Q: How does a small protein grip a site where greasy side chains lie among glutamates, histidines and exposed backbone? It has to cover the nonpolar surface without stranding the polar groups. The target is a DUF1851 domain-containing protein from Bacillota, possibly a single domain of it, and the binder is a 63-residue minibinder.

Target: MEKVLNDFKLEKKVPSELIDKYVNLVPEEIIVMWKNYGFGTFMNGYFKSINPDDFKDILLETSQRYQDAIVLFATSMGDLIVWSDDYVRLLNYRYGKVTTILHTFDFFFSNISDLEFKIEDLHWLPYPDAIARYGEPSYDECFGYVPILGMGGMEKVENLQKVKLREHILIITHFMGPIK

Starting binder: MINFKPFKFDENGKFVIDEDSDLTDEEKYKIAVRVLKDMKKSGYPQKYVDEIRAIVEELERRL

Backbone model:
């Protein structure tokens, strides 16, 4: 945990009331992270620790199968990482796919530092070039392909731009339908 | 197969109403209004904002 959080940038402290709400609903590692770090960004801004309550409306509108999942993270490429039935799942809005990336949370923080996992399971590969070209997105932003890939946009770094995370996920869903 | 996509690119790369969609014009209109709002908030290029606005106006004429 501490290794990947060495560059953590605090956005907001997590209220004790929110910790009490989720203590039996999310992995213990998330509660430890919320207490010791908070909501913010880590791994060169790629991951966003976010308030799950702020993303419930997004799940309800953008997913048919994962409406009851708990959003643990967003990525600066516009993904959501959710906790569902003891699985960690990636809602990859870029490609319109949900994949299961881990069973249980036990090795989450060690896996996200692994280069092969980042490339093959997180689809992280465009991010270093995107931040070199445009700088890191803010906490409420991500990189989005404009036009979106599902409408025939080209998958090139020069077609990425900083967009608001929530609105970009909604725009993809409006064009392509709920993620499957 | 049911087509729930309200819009598509034409041959010039412009967003237009997908006339082959199984959505009604009223459903397309509601989506277009939401997309316009979200594109403005998200900071999309003005080109796409203008194209979605044109779709909103066309759907208003139909309804």
């Amino acid at each position: 945990m501490e290794k990947v959080l060495n560059d953590f940038k605090l956005e907001k402290k997590v209220p004790s009331e929110l910790i009490d709400k989720y203590v039996n609903l999310v992995p213990e590692e998330i509660i430890v992270m919320w207490k010791n770090y908070g909501f913010g960004t880590f791994m060169n801004g790629y991951f966003k620790s976010i308030n799950p309550d702020d993303f419930k409306d997004i799940l309800l509108e953008t997913s048919q199968r994962y409406q009851d999942a708990i959003v643990l993270f967003a990525t600066s490429m516009g993904d959501l990482i959710v906790w569902s039935d003891d699985y960690v799942r990636l809602l990859n809005y870029r490609y319109g796919k949900v994949t299961t990336i881990l069973h249980t949370f036990d090795f989450f923080f060690s896996n996200i530092s692994d280069l092969e996992f980042k490339i093959e399971d997180l689809h992280w590969l465009p991010y270093p070039d995107a931040i070199a070209r445009y700088g890191e997105p803010s906490y409420d932003e991500c990189f989005g392909y404009v036009p979106i890939l599902g409408m025939g946009g080209m998958e090139k770094v020069e077609n990425l731009q900083k967009v608001k995370l929530r609105e970009h996920i909604l725009i993809i869903t409006h064009f392509m339908g709920p993620i499957k | 197969m049911i087509n729930f996509k309200p819009f598509k690119f034409d041959e010039n790369g412009k967003f237009v109403i997908d006339e082959d969609s199984d959505l009604t014009d009223e459903e397309k209109y509601k989506i277009a209004v939401r997309v316009l709002k979200d594109m403005k908030k998200s900071g999309y290029p003005q080109k796409y904002v203008d194209e979605i606005r044109a779709i909103v106006e066309e759907l208003e004429r139909r309804l």

A: In the starting model, the binder's first helix lies against the target's helical Glu167, Leu170, Ile171, His174 and Phe175. The binder's strands reach target Pro147, Met151 and Phe175, while the loop after that first helix meets the target strand around Lys164. All structures here are computed, and each outcome reflects how a structure prediction model rates the interface, with nothing measured.

Q: The starting binder is our working design, then. What does V35F+S42A do?

A: The pair is predicted to be damaging. Binder Val35, in the first helix, rests on target His174 and Phe175, and the binder's loop residue Ser42 hydrogen-bonds to the backbone of target Lys164. Phenylalanine may crowd the helix, and alanine lacks the hydroxyl, but the variant has no reliable placement and the two effects cannot be separated.

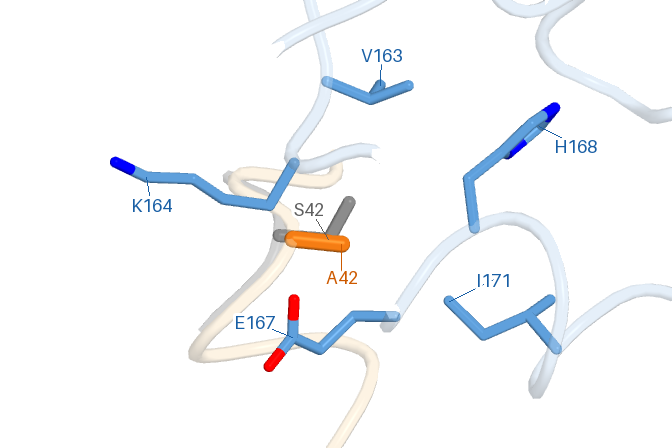
S42A, with the old side chain in gray, the new one in orange, and target residues including Val163, Lys164 and Glu167 in blue. These views use one predicted model apiece and draw its polar contacts as dashes; the text counts only contacts that most of the models share.

Q: What about V35H alone?

A: It is also predicted to be damaging, and leaves the binder's position uncertain. A larger, more polar ring plausibly fits poorly where the compact valine meets target His174 and Phe175.

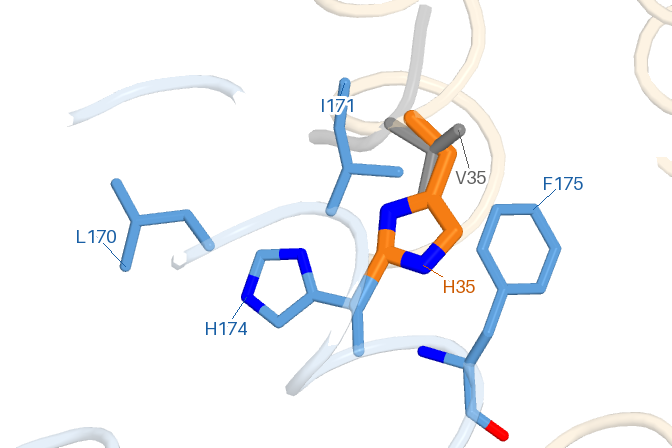
V35H beside target Leu170, Ile171, His174 and Phe175.

Q: How does K5L+S42L fare?

A: This trial is predicted to be damaging. Binder Lys5, in a loop, originally leans on target Met176, and the new contacts cannot be trusted. Leucine cannot make Ser42's side-chain hydrogen bond, though either swap could be responsible.

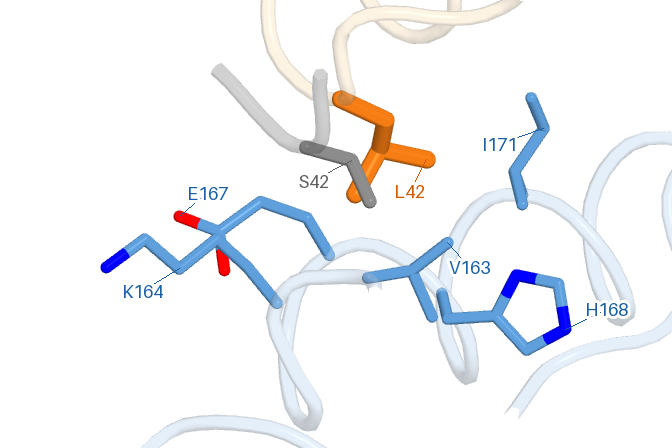
S42L among target Val163, Lys164, Glu167, His168 and Ile171.

Q: And K8R, on the first strand?

A: That swap is predicted to be tolerated. Lysine and arginine both only graze target Met151 and carry the same charge, which may be why little changes. Binder Met39 loses its contact with target Ile171 at no evident cost. The working design stays as it is.

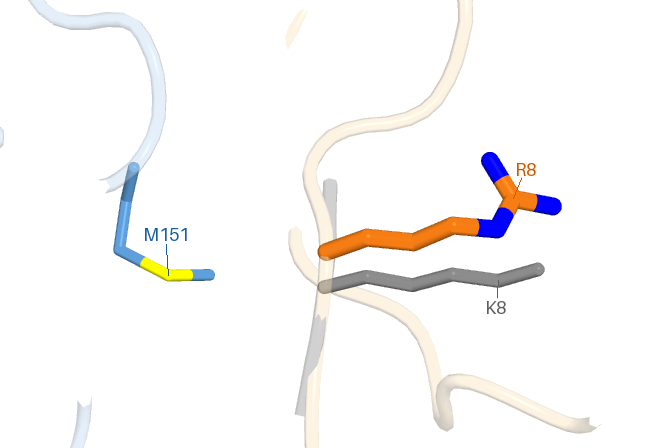
K8R near target Met151.

Q: What happens with K5R+E60D?

A: The combination is predicted to be neutral, so it is not kept. Where Lys5 touches target Met176, Arg5 instead lies against target Met151 and hydrogen-bonds to the backbone of Gly150. Binder position 60, in the second helix, makes no lasting target contact with either acid. The salt bridge from binder Lys41 to target Glu167 disappears.

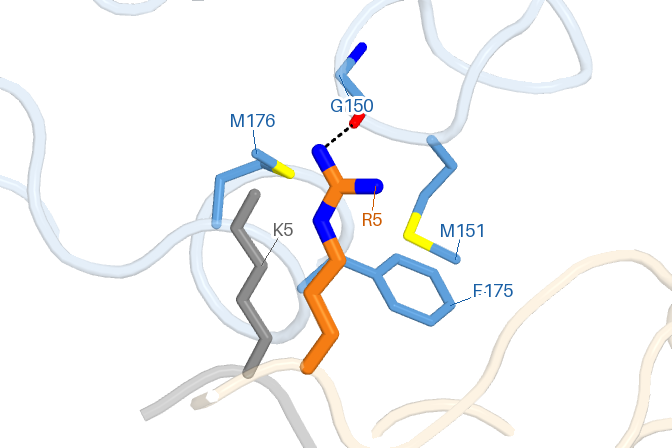
K5R with target Gly150, Met151, Phe175 and Met176.

Q: Suppose the pairing is K5R+A32L.

A: That is predicted to be damaging, with no dependable bound arrangement. Since Arg5 is tolerated in the previous pairing, suspicion falls on Leu32, although it is not tested alone. Binder Ala32 has no steady contact with the target, so extra bulk there might disturb how the first helix sits within the binder.

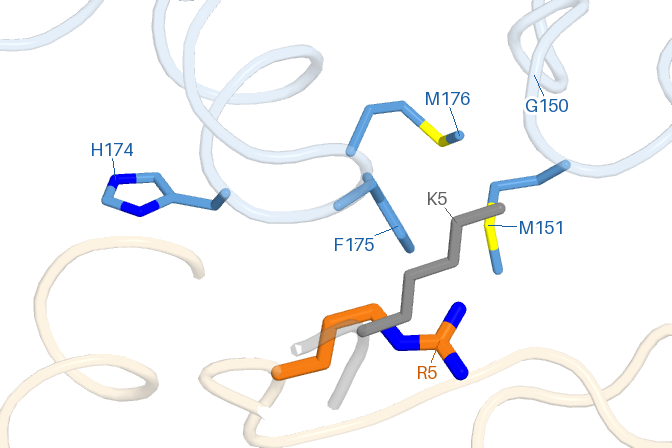
K5R shown against target Gly150, Met151, His174, Phe175 and Met176.

Q: What does D38Y do in the first helix?

A: It is predicted to be advantageous, and Tyr38 enters the working design. Asp38 touches target Glu167, Leu170 and Ile171 and hydrogen-bonds to His174. Tyrosine keeps those neighbours and trades the hydrogen bond for packing against His174, which binder Ile31 now also reaches. The ring probably covers this partly nonpolar patch more fully, and it removes a negative charge near Glu167.

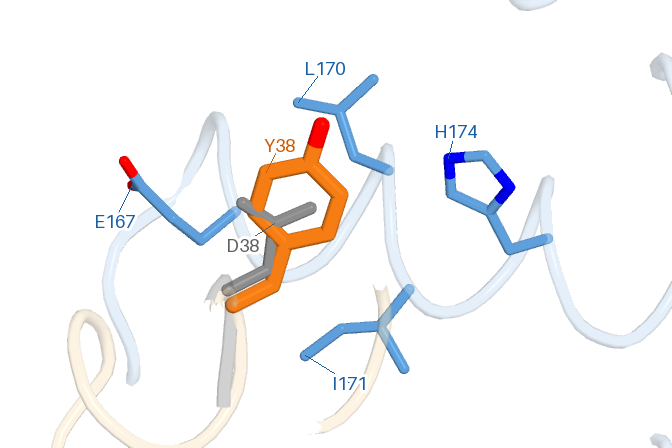
D38Y facing target Glu167, Leu170, Ile171 and His174.

Q: On that background, what about S42D?

A: The swap is predicted to be severely damaging. Binder Ser42 nestles against target Lys164 and hydrogen-bonds to its backbone, whereas the variant finds no convincing pose. Aspartate is larger, normally cannot donate a side-chain hydrogen bond, and may be repelled by target Glu167. A need for a small hydroxyl group would also fit the alanine and leucine trials.

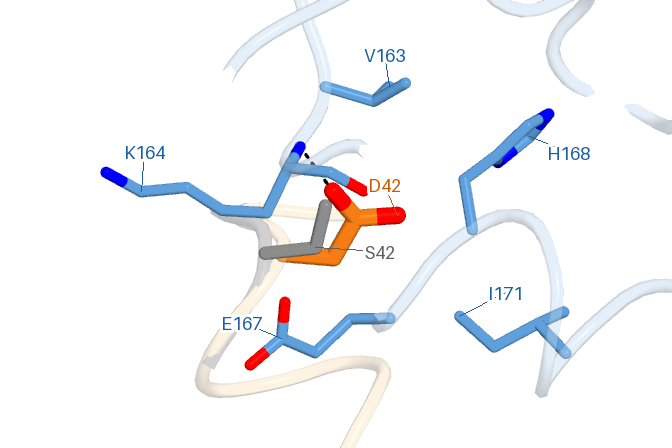
S42D surrounded by target Val163, Lys164, Glu167, His168 and Ile171.

Q: How about V35P+Y38T?

A: Together they are predicted to be damaging. Both binder positions normally press on the target helix around His174, and the variant's contacts are unresolved. Proline may distort the binder's helix, and threonine offers less surface than tyrosine, but neither is isolated here.

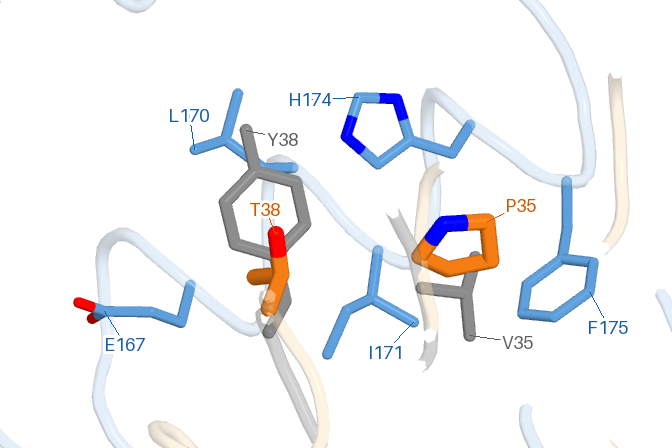
V35P+Y38T opposite target Glu167, Leu170, Ile171, His174 and Phe175.

Q: What comes of Y48T, in the second helix?

A: It is predicted to be damaging. Binder Tyr48 covers Val146 in a target loop, and the shorter threonine probably cannot reach that far. Without a trustworthy model of the complex, that remains an inference.

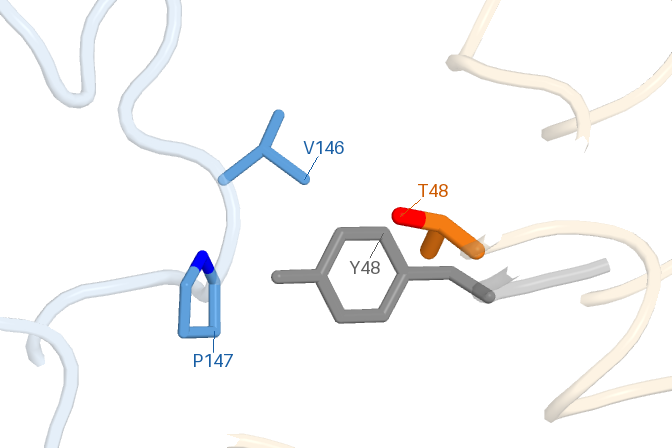
Y48T next to target Val146 and Pro147.

Q: And F7E+I52T?

A: This pair is predicted to be severely damaging. Binder Phe7, on the first strand, sits against target Phe175, which binder Ile52 just brushes from the second helix. The variant cannot be placed with confidence. Both swaps bring polar groups toward an aromatic surface, and either might also weaken the binder's own core.

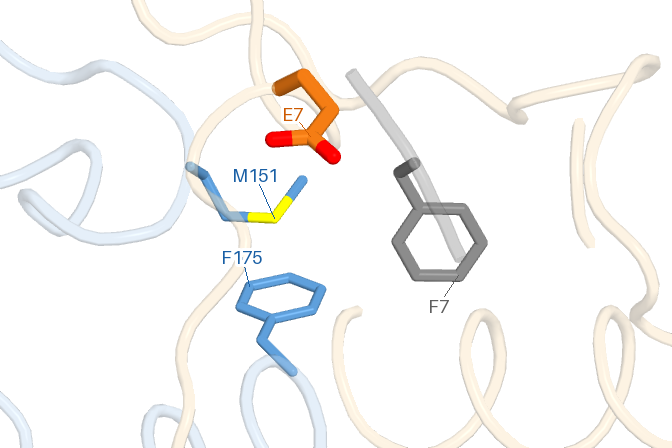
F7E, with the variant laid onto the earlier design's pose, near target Met151 and Phe175.

Q: What does F9Y do on the first strand?

A: It is predicted to be strongly advantageous, and joins Tyr38 in the working design. Phe9 touches target Pro147 and Met151, while Tyr9 retains only Met151. Elsewhere, binder Phe4 gains target Gly177 and Pro178, binder Ser42 gains target Val163, and binder Arg34 eases off target His174. The binder may settle differently, but the contacts at position 9 do not explain so large a gain.

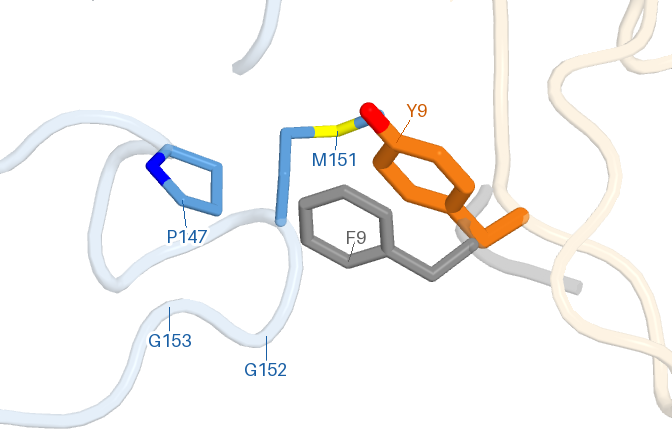
F9Y alongside target Pro147, Met151, Gly152 and Gly153.

Q: What if the swap is F7A?

A: That is predicted to be severely damaging. Alanine only skims target Met151 and Phe175, where Phe7 makes solid contact with Phe175. Binder Phe4 loses its new contacts and binder Val35 leaves target His174, although binder Tyr9, Arg34 and Ser42 pick up some packing. In this design, the ring appears to help seat the binder.

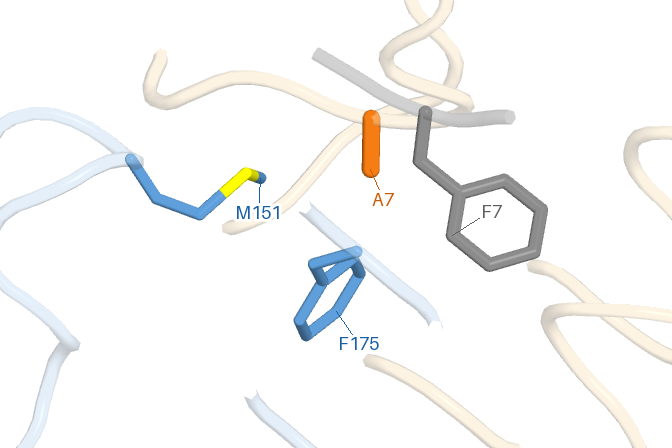
F7A beside target Met151 and Phe175.

Q: How does R34K+M39I, both in the first helix, turn out?

A: The pair is predicted to be advantageous, and both swaps are carried forward. Arg34 only grazes target His174 by now, and Lys34 is similarly loose near Glu61 and His174. Met39 contacts target Phe175, whereas Ile39 contacts Ile171. Binder Tyr38 gains a hydrogen bond to target Glu61, and binder Tyr44 gains packing against target His168. Binder Ser42 leaves target Val163 and now bonds to Lys164 backbone to backbone, while binder Lys41 loses its salt bridge. Neither swap can take the credit alone.

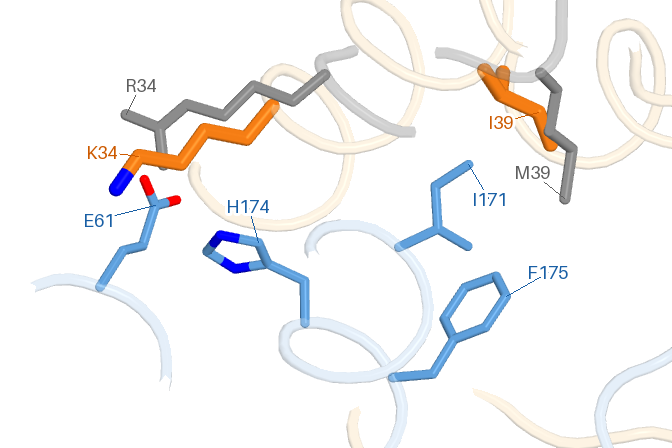
R34K+M39I with target Glu61, Ile171, His174 and Phe175.

Q: What does F7A+Y38D do to this working design?

A: It is predicted to be tolerated, and is not adopted. Ala7 loses target Phe175 and scarcely reaches Met151. Asp38 keeps target Leu170 and Ile171 and hydrogen-bonds to His174, but gives up Glu61 and Glu167. Binder Lys5 and Tyr9 gain target Met151 and Pro147 respectively, while binder Ile52 loses Phe175. The contacts do not clearly explain why Ala7 is acceptable here after its earlier cost; the surrounding sequence seems to matter.

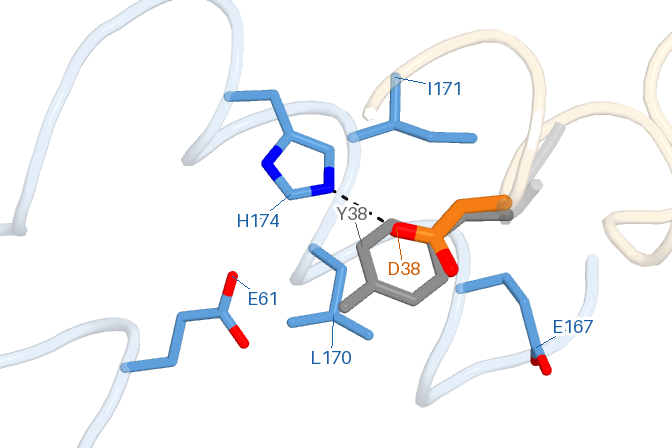
Y38D among target Glu61, Glu167, Leu170, Ile171 and His174.

Q: And Y38D by itself?

A: This too is predicted to be tolerated, and the working design keeps Tyr38. Asp38 makes the same exchange of contacts as in the paired trial. Binder Tyr9 shifts from target Met151 to Pro147, and binder Lys5 and Ile31 lose target Met176 and His174 respectively. Tyrosine's earlier advantage apparently fades once Tyr9, Lys34 and Ile39 are present.

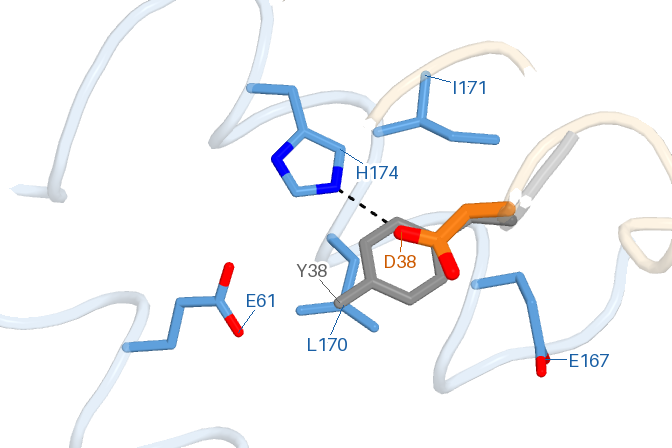
Y38D viewed with target Glu61, Glu167, Leu170, Ile171 and His174.

Q: Which design ranks highest overall?

A: The one carrying F9Y+R34K+D38Y+M39I. Relative to the start, that set is predicted to be strongly advantageous, and its interface is modelled with confidence.

Its sequence: MINFKPFKYDENGKFVIDEDSDLTDEEKYKIAVKVLKYIKKSGYPQKYVDEIRAIVEELERRL

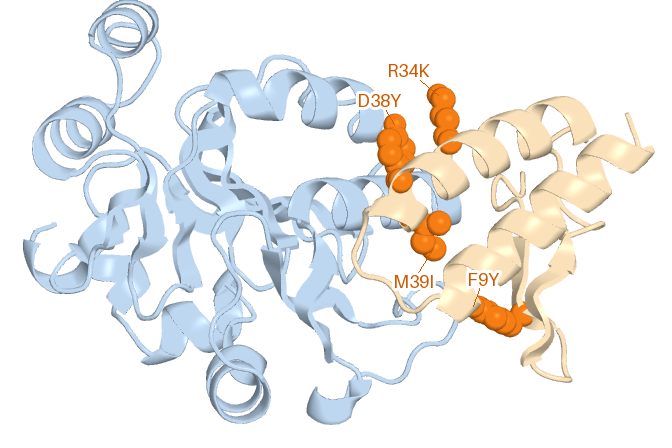
The whole final complex, with the target pale blue, the binder pale orange, and side chains that differ from the start as orange spheres.

Q: So what does this target want from a binder?

A: The predictions favor nonpolar cover for the target helix: binder Ile31 and a compact Val35 on His174, Ile39 on Ile171, and binder Phe7, Phe15, Val35 and Ile52 around Phe175. They favor aromatic rings against the target loop, with binder Tyr9 on Met151 and binder Tyr44 and Tyr48 on Val146. Tyrosine at binder position 9 gives the largest predicted gain. Tyrosine also suits position 38, though aspartate does about as well in the top design, and Lys34 with Ile39 is favored as a pair.

At the polar edge, they favor small binder loop residues, Ser42 and Gly43, hydrogen-bonded to target Lys164 and Gln161, with binder Tyr44 bonded to target His168. They argue against aspartate at binder position 42, histidine at 35 and threonine at 48. Paired trials cast less certain doubt on other replacements for Ser42, phenylalanine or proline at 35, bulk at 32, and polar residues at 7 and 52. Phe7 is safest kept, since losing its ring is tolerated in only one of the settings tried.